# Nanobody design against a putative amidase domain-containing protein

The target was a putative amidase domain-containing protein.

Target sequence: MLTEYPLDPTSAVSYARRWAFGRNPAYYDFDPIGGDCTNFISQCIFAAGAVMNFTPDIGWYYISLNDRAAAWTGVEYFARFILTNTGAGPFGRLISSRELRTGDVVQLGNSQRFYHTLLVIGRQSGEVLVAAHSRNVFGAKLSDYSFTQLRCLRIDSARRYT

Starting nanobody, numbered sequentially rather than by an antibody scheme: QVQLVETGGGLVQAGGSLRLSCAASGRTLSTYFVAWFRQAPGTEREFVALILTDGRTHYADSVKGRFVISRDNDKNMAYLQMNSLKSEDTAIYYCGAVDQNRAGPLVPIDKWAYWGQGTQVTVSS

A model of the two together, with the target as the first chain:
């Protein structure tokens, strides 16, 4: 039986503060082979209390470099999983950029694709502040990024077996 | 709580085989991932093999093609078949069980797994 429960955005932000300028050795550093941005945000959501979804290939899980779901590390696969997940693990919905708050996830895109995943860590003087890998930031302004599309995800809940 | 007991260790000549068993009690293994780790003297415990609840497996590079992990949920057992043994396989082998709701990456698996007492495997040349 799957039971819904709230995730803890404070724990996600604490994880991001700990690791924004480093790499958690439990995970592979994807910077050399395509970028670490979604891997980092997945770690933050896991730290917020999500359980992994081990559905082969289409889940959201990280066992090792060679045994992980595309959704754990891939920008588009992550969004697809979050928006469609009816099983175990985190799930969420699209929101407008005006609704962004601590713990939300933003993805940056151009006319062709989304290419970057960042965690909202709060606001200061009306500015949305983010944490991300590659480039490593904690407290950067979202408005300082260059993009033509923005996808905002609220991931405030997960499901687990009970 | 799940309790785990490893058996099947012993002395074996290089090139030989052993089968380790991991017996669980207290709770069924059906919702747990099962892992084997090993530890040689003076080293940190190292990952050997993992089997998920759906039967998918993962192996350390040093044992791929030689070791096979399996499970039998009806008997509440997991197994490690070790073939083509080498002297560097000498270690205490531990089985661990991880609740699928708590499973994470392999490196910190020892922080959230229930462990057995271990069984000694000694490979002589």
């Amino acid at each position: 039986m799957l039971t819904e429960y709230p995730l803890d955005p404070t724990s996600a932000v604490s994880y991001a503060r700990r690791w924004a300028f480093g790499r958690n050795p439990a995970y592979y550093d994807f910077d050399p082979i395509g970028g670490d941005c979604t891997n980092f945000i997945s770690q933050c959501i896991f730290a917020a209390g999500a359980v992994m979804n081990f559905t082969p290939d289409i889940g959201w899980y990280y066992i090792s470099l060679n045994d992980r779901a595309a959704a754990w590390t891939g920008v588009e696969y992550f969004a697809r999983f979050i928006l469609t997940n009816t099983g175990a693990g985190p799930f969420g919905r699209l929101i407008s950029s005006r609704e962004l708050r601590t713990g939300d996830v933003v993805q940056l895109g151009n006319s062709q694709r989304f290419y970057h995943t960042l965690l909202v860590i709060g606001r200061q003087s009306g500015e949305v502040l983010v944490a991300a890998h590659s480039r490593n930031v904690f407290g950067a302004k979202l408005s300082d990024y260059s993009f033509t599309q923005l996808r905002c995800l609220r991931i405030d809940s997960a499901r687990r077996y009970t | 709580q799940v309790q785990l007991v490893e058996t099947g260790g012993g002395l074996v000549q290089a090139g030989g085989s052993l089968r380790l068993s991991c017996a669980a009690s207290g709770r069924t293994l059906s919702t747990y991932f099962v892992a084997w780790f090993r530890q040689a003297p003076g080293t940190e415990r190292e990952f050997v093999a993992l089997i998920l609840t759906d039967g998918r497996t993962h192996y350390a590079d040093s044992v791929k093609g030689r070791f096979v992990i399996s499970r039998d949920n009806d008997k509440n057992m997991a197994y490690l078949q070790m073939n083509s043994l080498k002297s560097e396989d000498t270690a205490i082998y531990y089985c661990g069980a991880v609740d699928q709701n708590r499973a994470g990456p392999l490196v910190p698996i020892d922080k959230w797994a229930y462990w057995g007492q271990g069984t000694q495997v000694t490979v002589s040349s």

All structures and binding effects described here were predicted by computation, and none was measured.

## 1. Asn101Asp, Ala103Val and Pro105Phe

With Asn101Asp, Ala103Val and Pro105Phe in the binder's CDR3 loop, predicted binding was far weaker than for the starting design, the first incumbent. Asn101 had hydrogen-bonded to the backbone of target Tyr161, Ala103 had rested on target Phe54, and Pro105 had met target Ala26, Tyr27 and Tyr62. The variant could not be placed reliably, and no single replacement could be blamed.

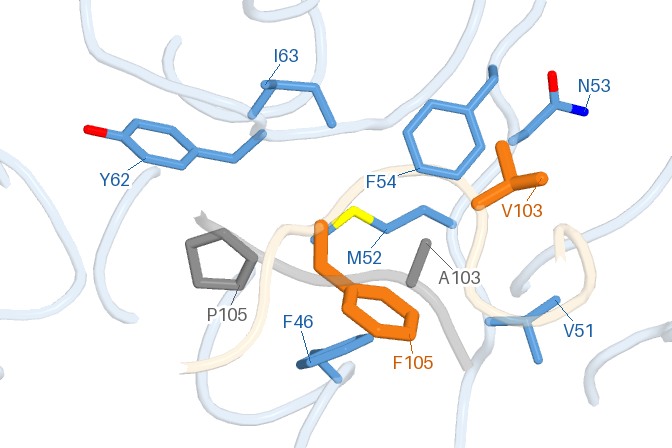
Pro105Phe and Ala103Val overlaid on the earlier pose near target Met52, Phe54 and Tyr62, with old side chains gray, new ones orange and target residues blue. Each close-up shows one of several predicted models, with close polar atoms joined by dashes; only those that persist from model to model count as bonds in the text.

## 2. Ala103Phe

Ala103Phe, in CDR3, came out ahead in the prediction and became the incumbent. Alanine had reached only target Phe54, whereas the ring also covered Met52 and Ile63. Binder Arg56 gained a hydrogen bond to the Phe54 backbone. These gains apparently outweighed the loss of binder Leu106's backbone hydrogen bond with Ile63 and of binder Pro108's packing against target Ala26.

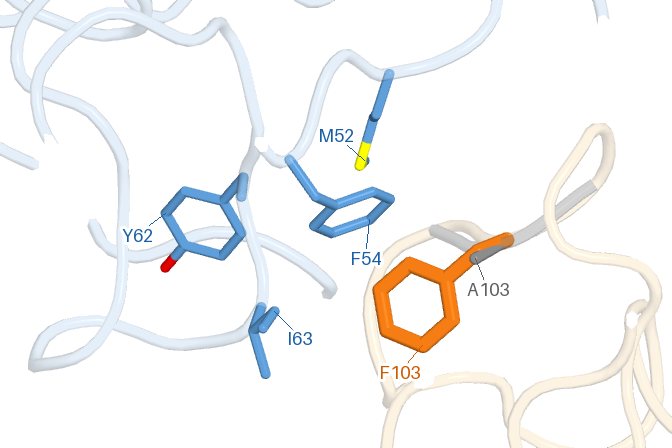
Ala103Phe beside target Met52, Phe54, Tyr62 and Ile63.

## 3. Gln100Phe

Gln100Phe, also in CDR3, made predicted binding much weaker. Glutamine had lain against target Tyr161, and no dependable pose emerged with phenylalanine. A rigid ring may have fitted poorly where a flexible, polar side chain had been.

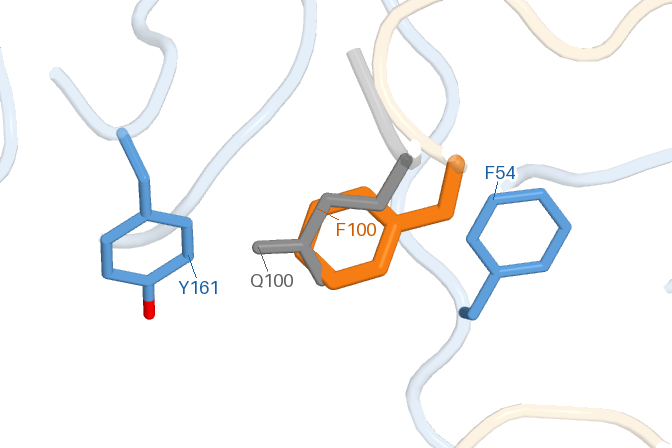
Gln100Phe with target Phe54 and Tyr161.

## 4. Leu52Phe, Asn101Leu and Pro105Leu

Leu52Phe in CDR2, with Asn101Leu and Pro105Leu, fell far behind in the prediction. The original residues had touched target Phe54, Tyr161 and the Ala26–Tyr27 pair, respectively. Leucine lacked the hydrogen-bonding amide of Asn101, but the pose was too uncertain to show which change mattered.

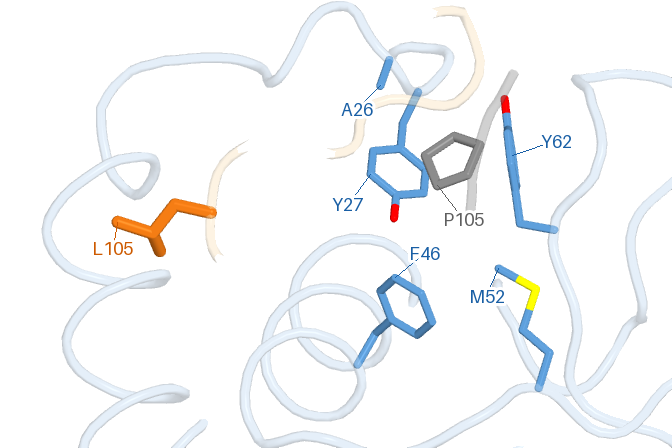
Pro105Leu overlaid on the earlier pose near target Ala26, Tyr27 and Tyr62.

## 5. Gln100Asn

Predicted binding was far weaker with Gln100Asn. The replacement kept the amide and shortened the side chain by one carbon, yet the model no longer settled on a pose. Together with the phenylalanine result, this suggested that both reach and shape mattered beside target Tyr161.

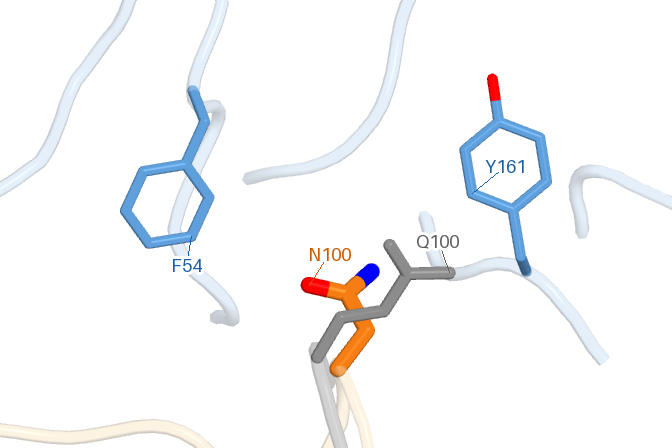
Gln100Asn with target Phe54 and Tyr161.

## 6. Leu52Gln

Leu52Gln came out well behind the incumbent in the prediction. Leucine had leaned against target Phe54, and the variant's placement was uncertain. A polar amide was probably a poor substitute, either beside that ring or in supporting the binder's own loops.

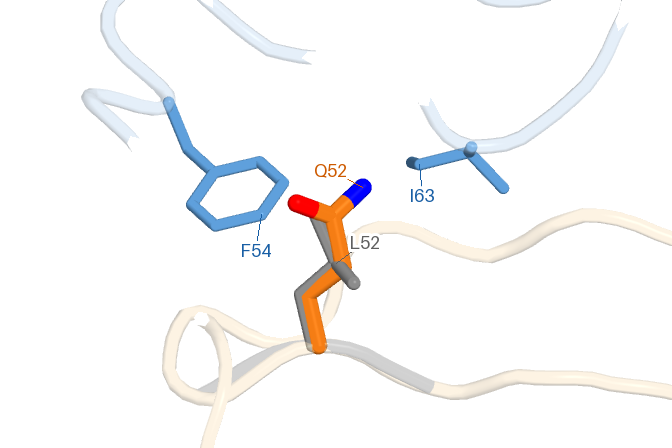
Leu52Gln overlaid on the earlier pose near target Phe54 and Ile63.

## 7. Pro108Leu

Pro108Leu, in CDR3, strengthened predicted binding and was carried forward. Proline had only grazed target Ala26, while leucine sat against it, joined by binder Val107. Binder Leu106 also recovered its backbone hydrogen bond with target Ile63. Longer hydrophobic reach and a freer backbone may both have helped the loop settle.

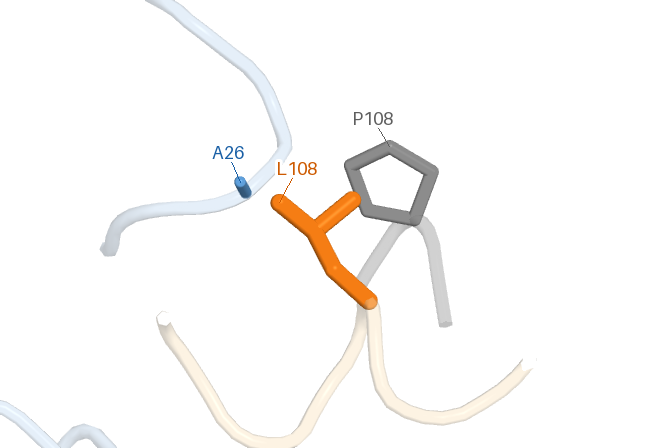
Pro108Leu beside target Ala26.

## 8. Leu50Tyr and Phe103Val

Combining Leu50Tyr in CDR2 with Phe103Val left predicted binding much weaker. Leu50 had just brushed target Ile63, and Phe103 had covered target Met52, Phe54 and Ile63. Tyrosine's bulk or valine's branching might have disturbed this patch, but no trustworthy pose was available to tell.

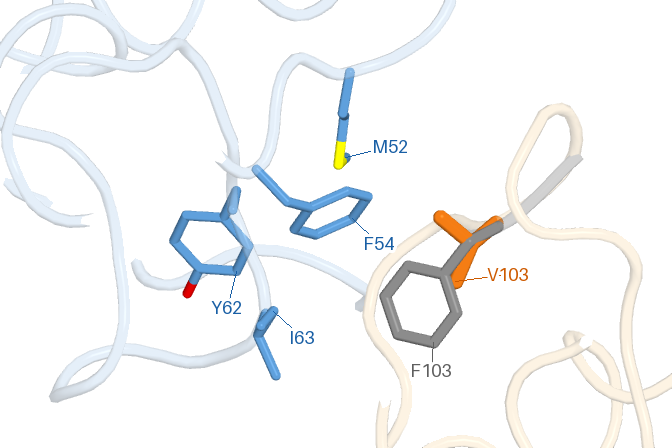
Phe103Val with target Met52, Phe54, Tyr62 and Ile63.

## 9. Pro105Tyr

Pro105Tyr finished far behind in the prediction. Proline had nestled against target Ala26, Tyr27 and Tyr62, and the variant found no convincing position. Proline both restrains the backbone and presents a compact face to aromatic rings, and tyrosine presumably could not take over those roles.

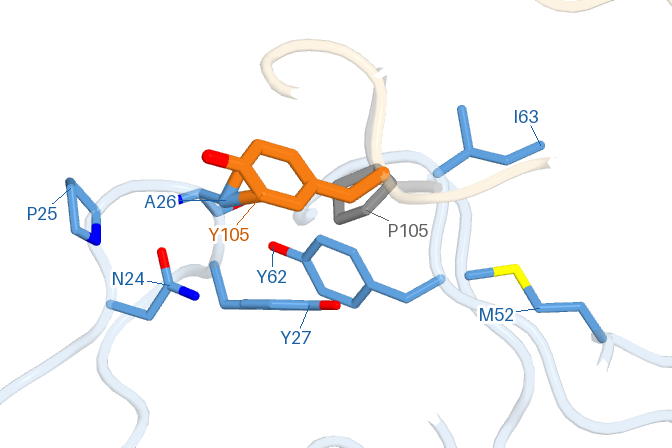
Pro105Tyr near target Ala26, Tyr27 and Tyr62.

## 10. Thr53Val, His58Lys and Phe103Ala

Thr53Val and His58Lys in CDR2, together with Phe103Ala, gave stronger predicted binding, and all three entered the incumbent. Position 53 made no lasting target contact in either form. Lys58 stayed against target Ile63 and Asp67, without histidine's hydrogen bond to Asp67, although its positive charge plausibly suited that acidic neighbor.

The restored Ala103 touched only target Phe54. Binder Leu106 now also reached Phe54, and binder Val107 met target Ser64, while Val107 and binder Pro105 both left target Ala26. The gain could not be assigned to one replacement, but a ring at position 103 was evidently dispensable in this setting.

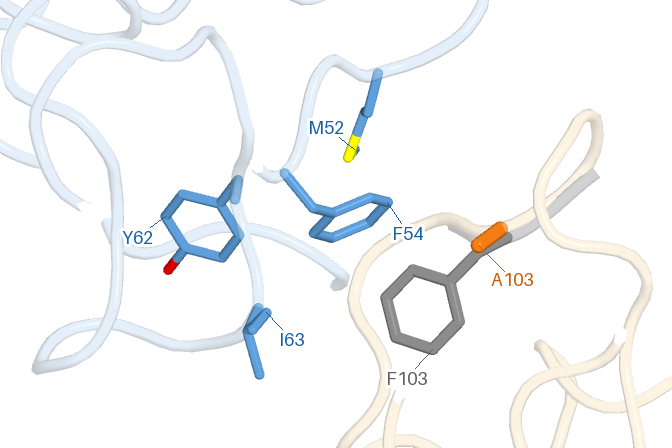
Phe103Ala with target Met52, Phe54, Tyr62 and Ile63.

## 11. Gln100Glu, Asn101Asp and Val107Gly

Predicted binding weakened with Gln100Glu, Asn101Asp and Val107Gly. Position 100 moved from target Tyr161 to Phe54. Asp101 kept target Val51 but lost Arg160 and Tyr161, including the hydrogen bond to the Tyr161 backbone, and Gly107 gave up target Ser64. Binder Leu52 and Leu106 left Phe54 too. The two acids thus failed to engage the positive Arg160, and losing hold of that strand was a likely cost.

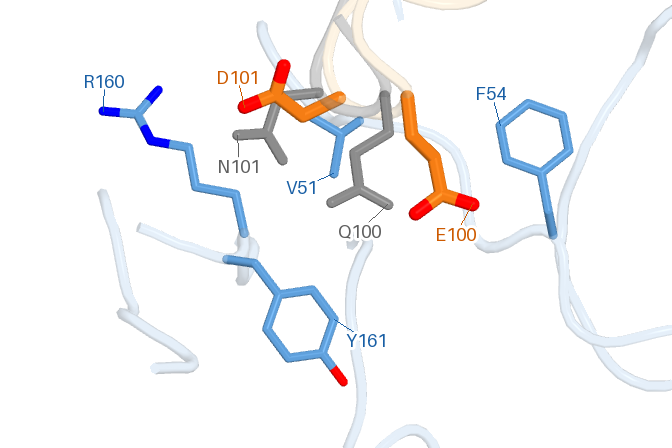
Asn101Asp and Gln100Glu with target Val51, Phe54, Arg160 and Tyr161.

## 12. Arg56Lys, Lys58Arg and Asn101Gly

The variant bearing Arg56Lys, Lys58Arg and Asn101Gly trailed by a wide margin in the prediction and had no reliable pose. Arg56 had skimmed target Phe54 and Pro56, and Lys58 had contacted target Ile63 and Asp67. Both CDR2 swaps preserved charge, whereas glycine removed the side chain facing target Val51, Arg160 and Tyr161. That made Asn101Gly a reasonable but unproven suspect.

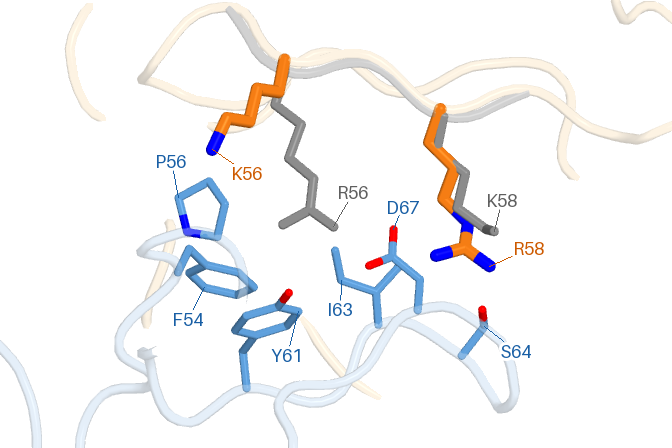
Lys58Arg and Arg56Lys overlaid on the earlier pose near target Phe54, Pro56, Ile63 and Asp67.

## 13. Pro105Leu

On its own, Pro105Leu made predicted binding far weaker. Leucine still touched target Tyr27 and Tyr62, but the surroundings shifted. Binder Leu52 and Leu106 both left target Phe54, with Leu52 turning to Ile63, and binder Val107 traded target Ser64 for Ala26. Proline therefore seemed to hold the loop in a shape that served its neighbors.

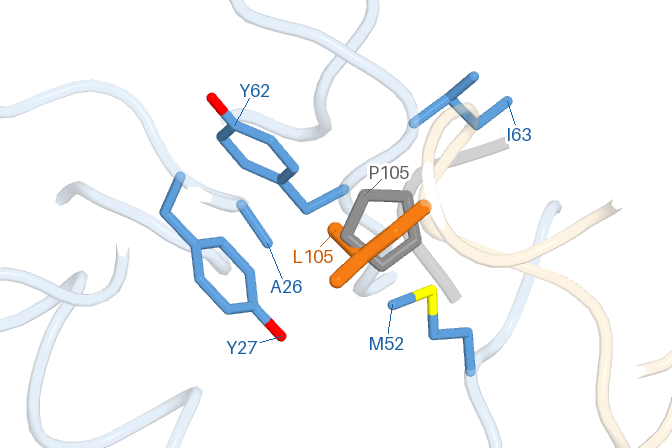
Pro105Leu near target Ala26, Tyr27 and Tyr62.

## 14. Arg56Val and Gln100Val

Arg56Val with Gln100Val came out behind in the prediction. Val56 sat against target Pro56, which arginine had only brushed along with Phe54, and Val100 retained target Tyr161. These contacts did not explain the decline.

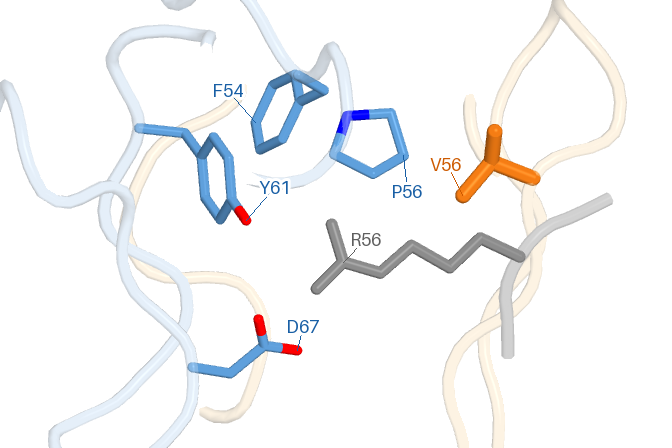
Arg56Val with target Phe54, Pro56, Tyr61 and Asp67.

## 15. Leu50Met

Leu50Met left predicted binding essentially unchanged, so the incumbent kept leucine. Both side chains made only glancing contact with target Ile63, consistent with a peripheral position that accepted either of these similarly sized hydrophobic residues.

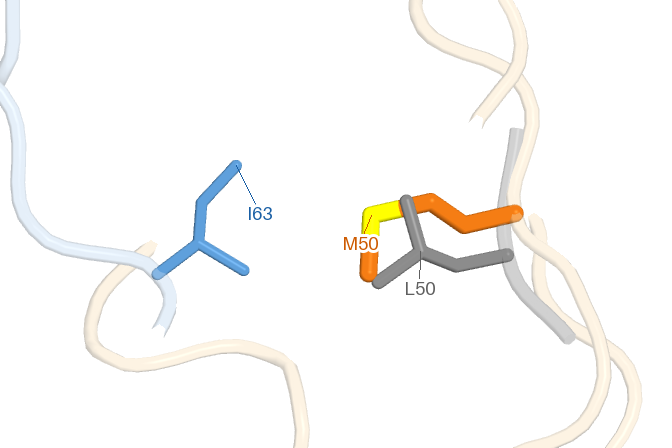
Leu50Met beside target Ile63.

## 16. Gly104Glu and Leu108Tyr

With Gly104Glu and Leu108Tyr in CDR3, predicted binding was much weaker. Glycine had lightly touched target Phe46, Met52 and Tyr62, and glutamate pressed against Phe46. Tyr108 kept target Ala26 and added a hydrogen bond to Asn24. Other contacts formed, but binder Leu52, Lys58 and Asn101 lost target Phe54, Ile63 and Val51, respectively. Placing a charge in a hydrophobic recess may have cost more than the new bond returned, though neither replacement was tested alone.

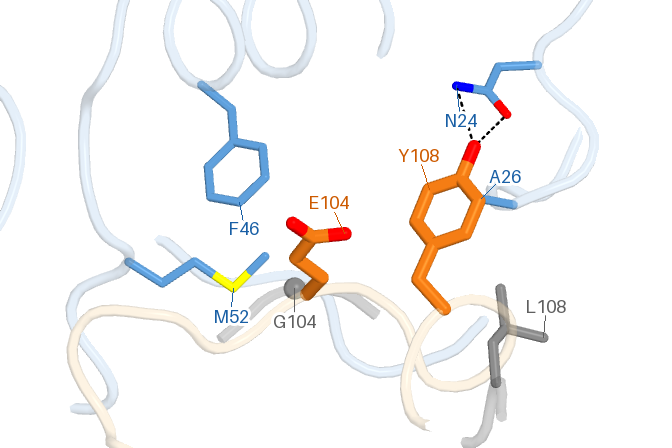
Gly104Glu and Leu108Tyr with target Asn24, Ala26, Phe46 and Met52.

## 17. Pro105Val

Pro105Val landed far behind in the prediction. Proline's fit against target Tyr27 and Tyr62 gave way to an uncertain pose. Valine is close to proline in size, so the ring's shape and backbone restraint probably mattered beyond volume alone.

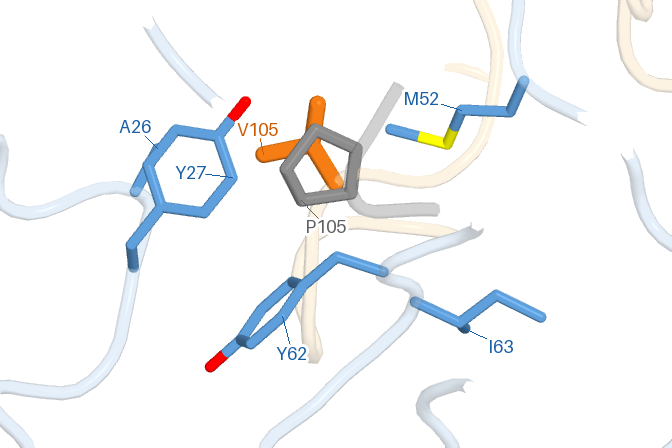
Pro105Val near target Ala26, Tyr27 and Tyr62.

## 18. Arg102Lys and Ile109Ala

Arg102Lys and Ile109Ala, both in CDR3, yielded stronger predicted binding and were kept. Neither original residue had touched the target consistently. Lys102 just reached target Phe46, Ala109 stayed clear, and binder Leu52 lost its contact with target Phe54. The contacts offered no clear reason for the gain.

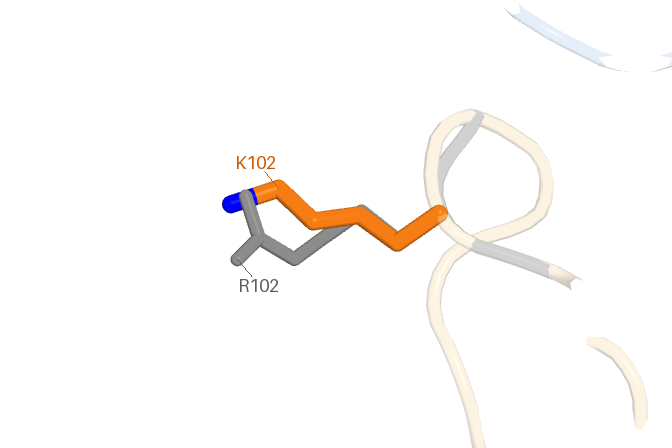
Arg102Lys, with no target residue near enough to be drawn.

## The final design

Variant 18 was the best overall, with a confidently modelled interface and far stronger predicted binding than the starting design. It carried Thr53Val, His58Lys, Arg102Lys, Pro108Leu and Ile109Ala, while position 103 had returned to alanine.

Final sequence: QVQLVETGGGLVQAGGSLRLSCAASGRTLSTYFVAWFRQAPGTEREFVALILVDGRTKYADSVKGRFVISRDNDKNMAYLQMNSLKSEDTAIYYCGAVDQNKAGPLVLADKWAYWGQGTQVTVSS

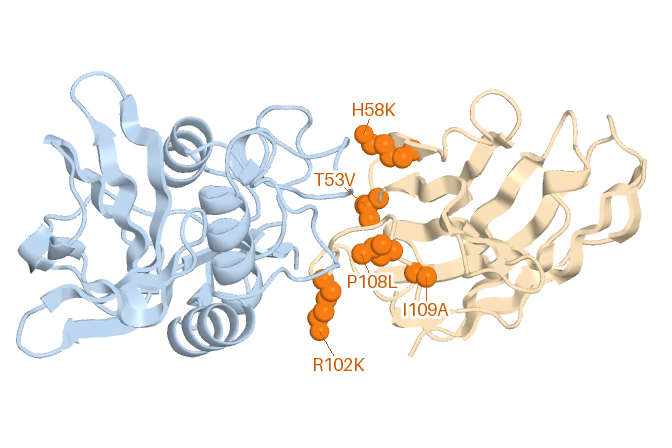
The whole final complex, with the target pale blue, the binder pale orange and side chains that differ from the start as orange spheres.

## What the predictions favored

The predictions favored hydrophobic cover for target Phe54, supplied by binder Phe33, Ala103 and Leu106, with Leu106 also lying against target Ile63 and hydrogen-bonding to it backbone to backbone. Position 103 could be alanine or phenylalanine, depending on context. Target Tyr27 and Tyr62 were best served by binder Pro105, target Ala26 by Leu108, and target Ser64 by Val107.

Beside target Tyr161, the preference was for neutral amides: binder Gln100 against the residue, and Asn101 bonding to its backbone while touching target Val51 and Arg160. In CDR2, the final model used long, positive side chains, with Arg56 hydrogen-bonded to the target's Phe54 backbone and Lys58 in a salt bridge with target Asp67.

The clearest changes to avoid in the binder, each tested alone, were tyrosine, leucine or valine at 105, phenylalanine or asparagine at 100, and glutamine at 52. Replacing Asn101 or putting an acid at 100 or 104 also accompanied weaker predicted binding, but only in combinations, so those warnings were less certain.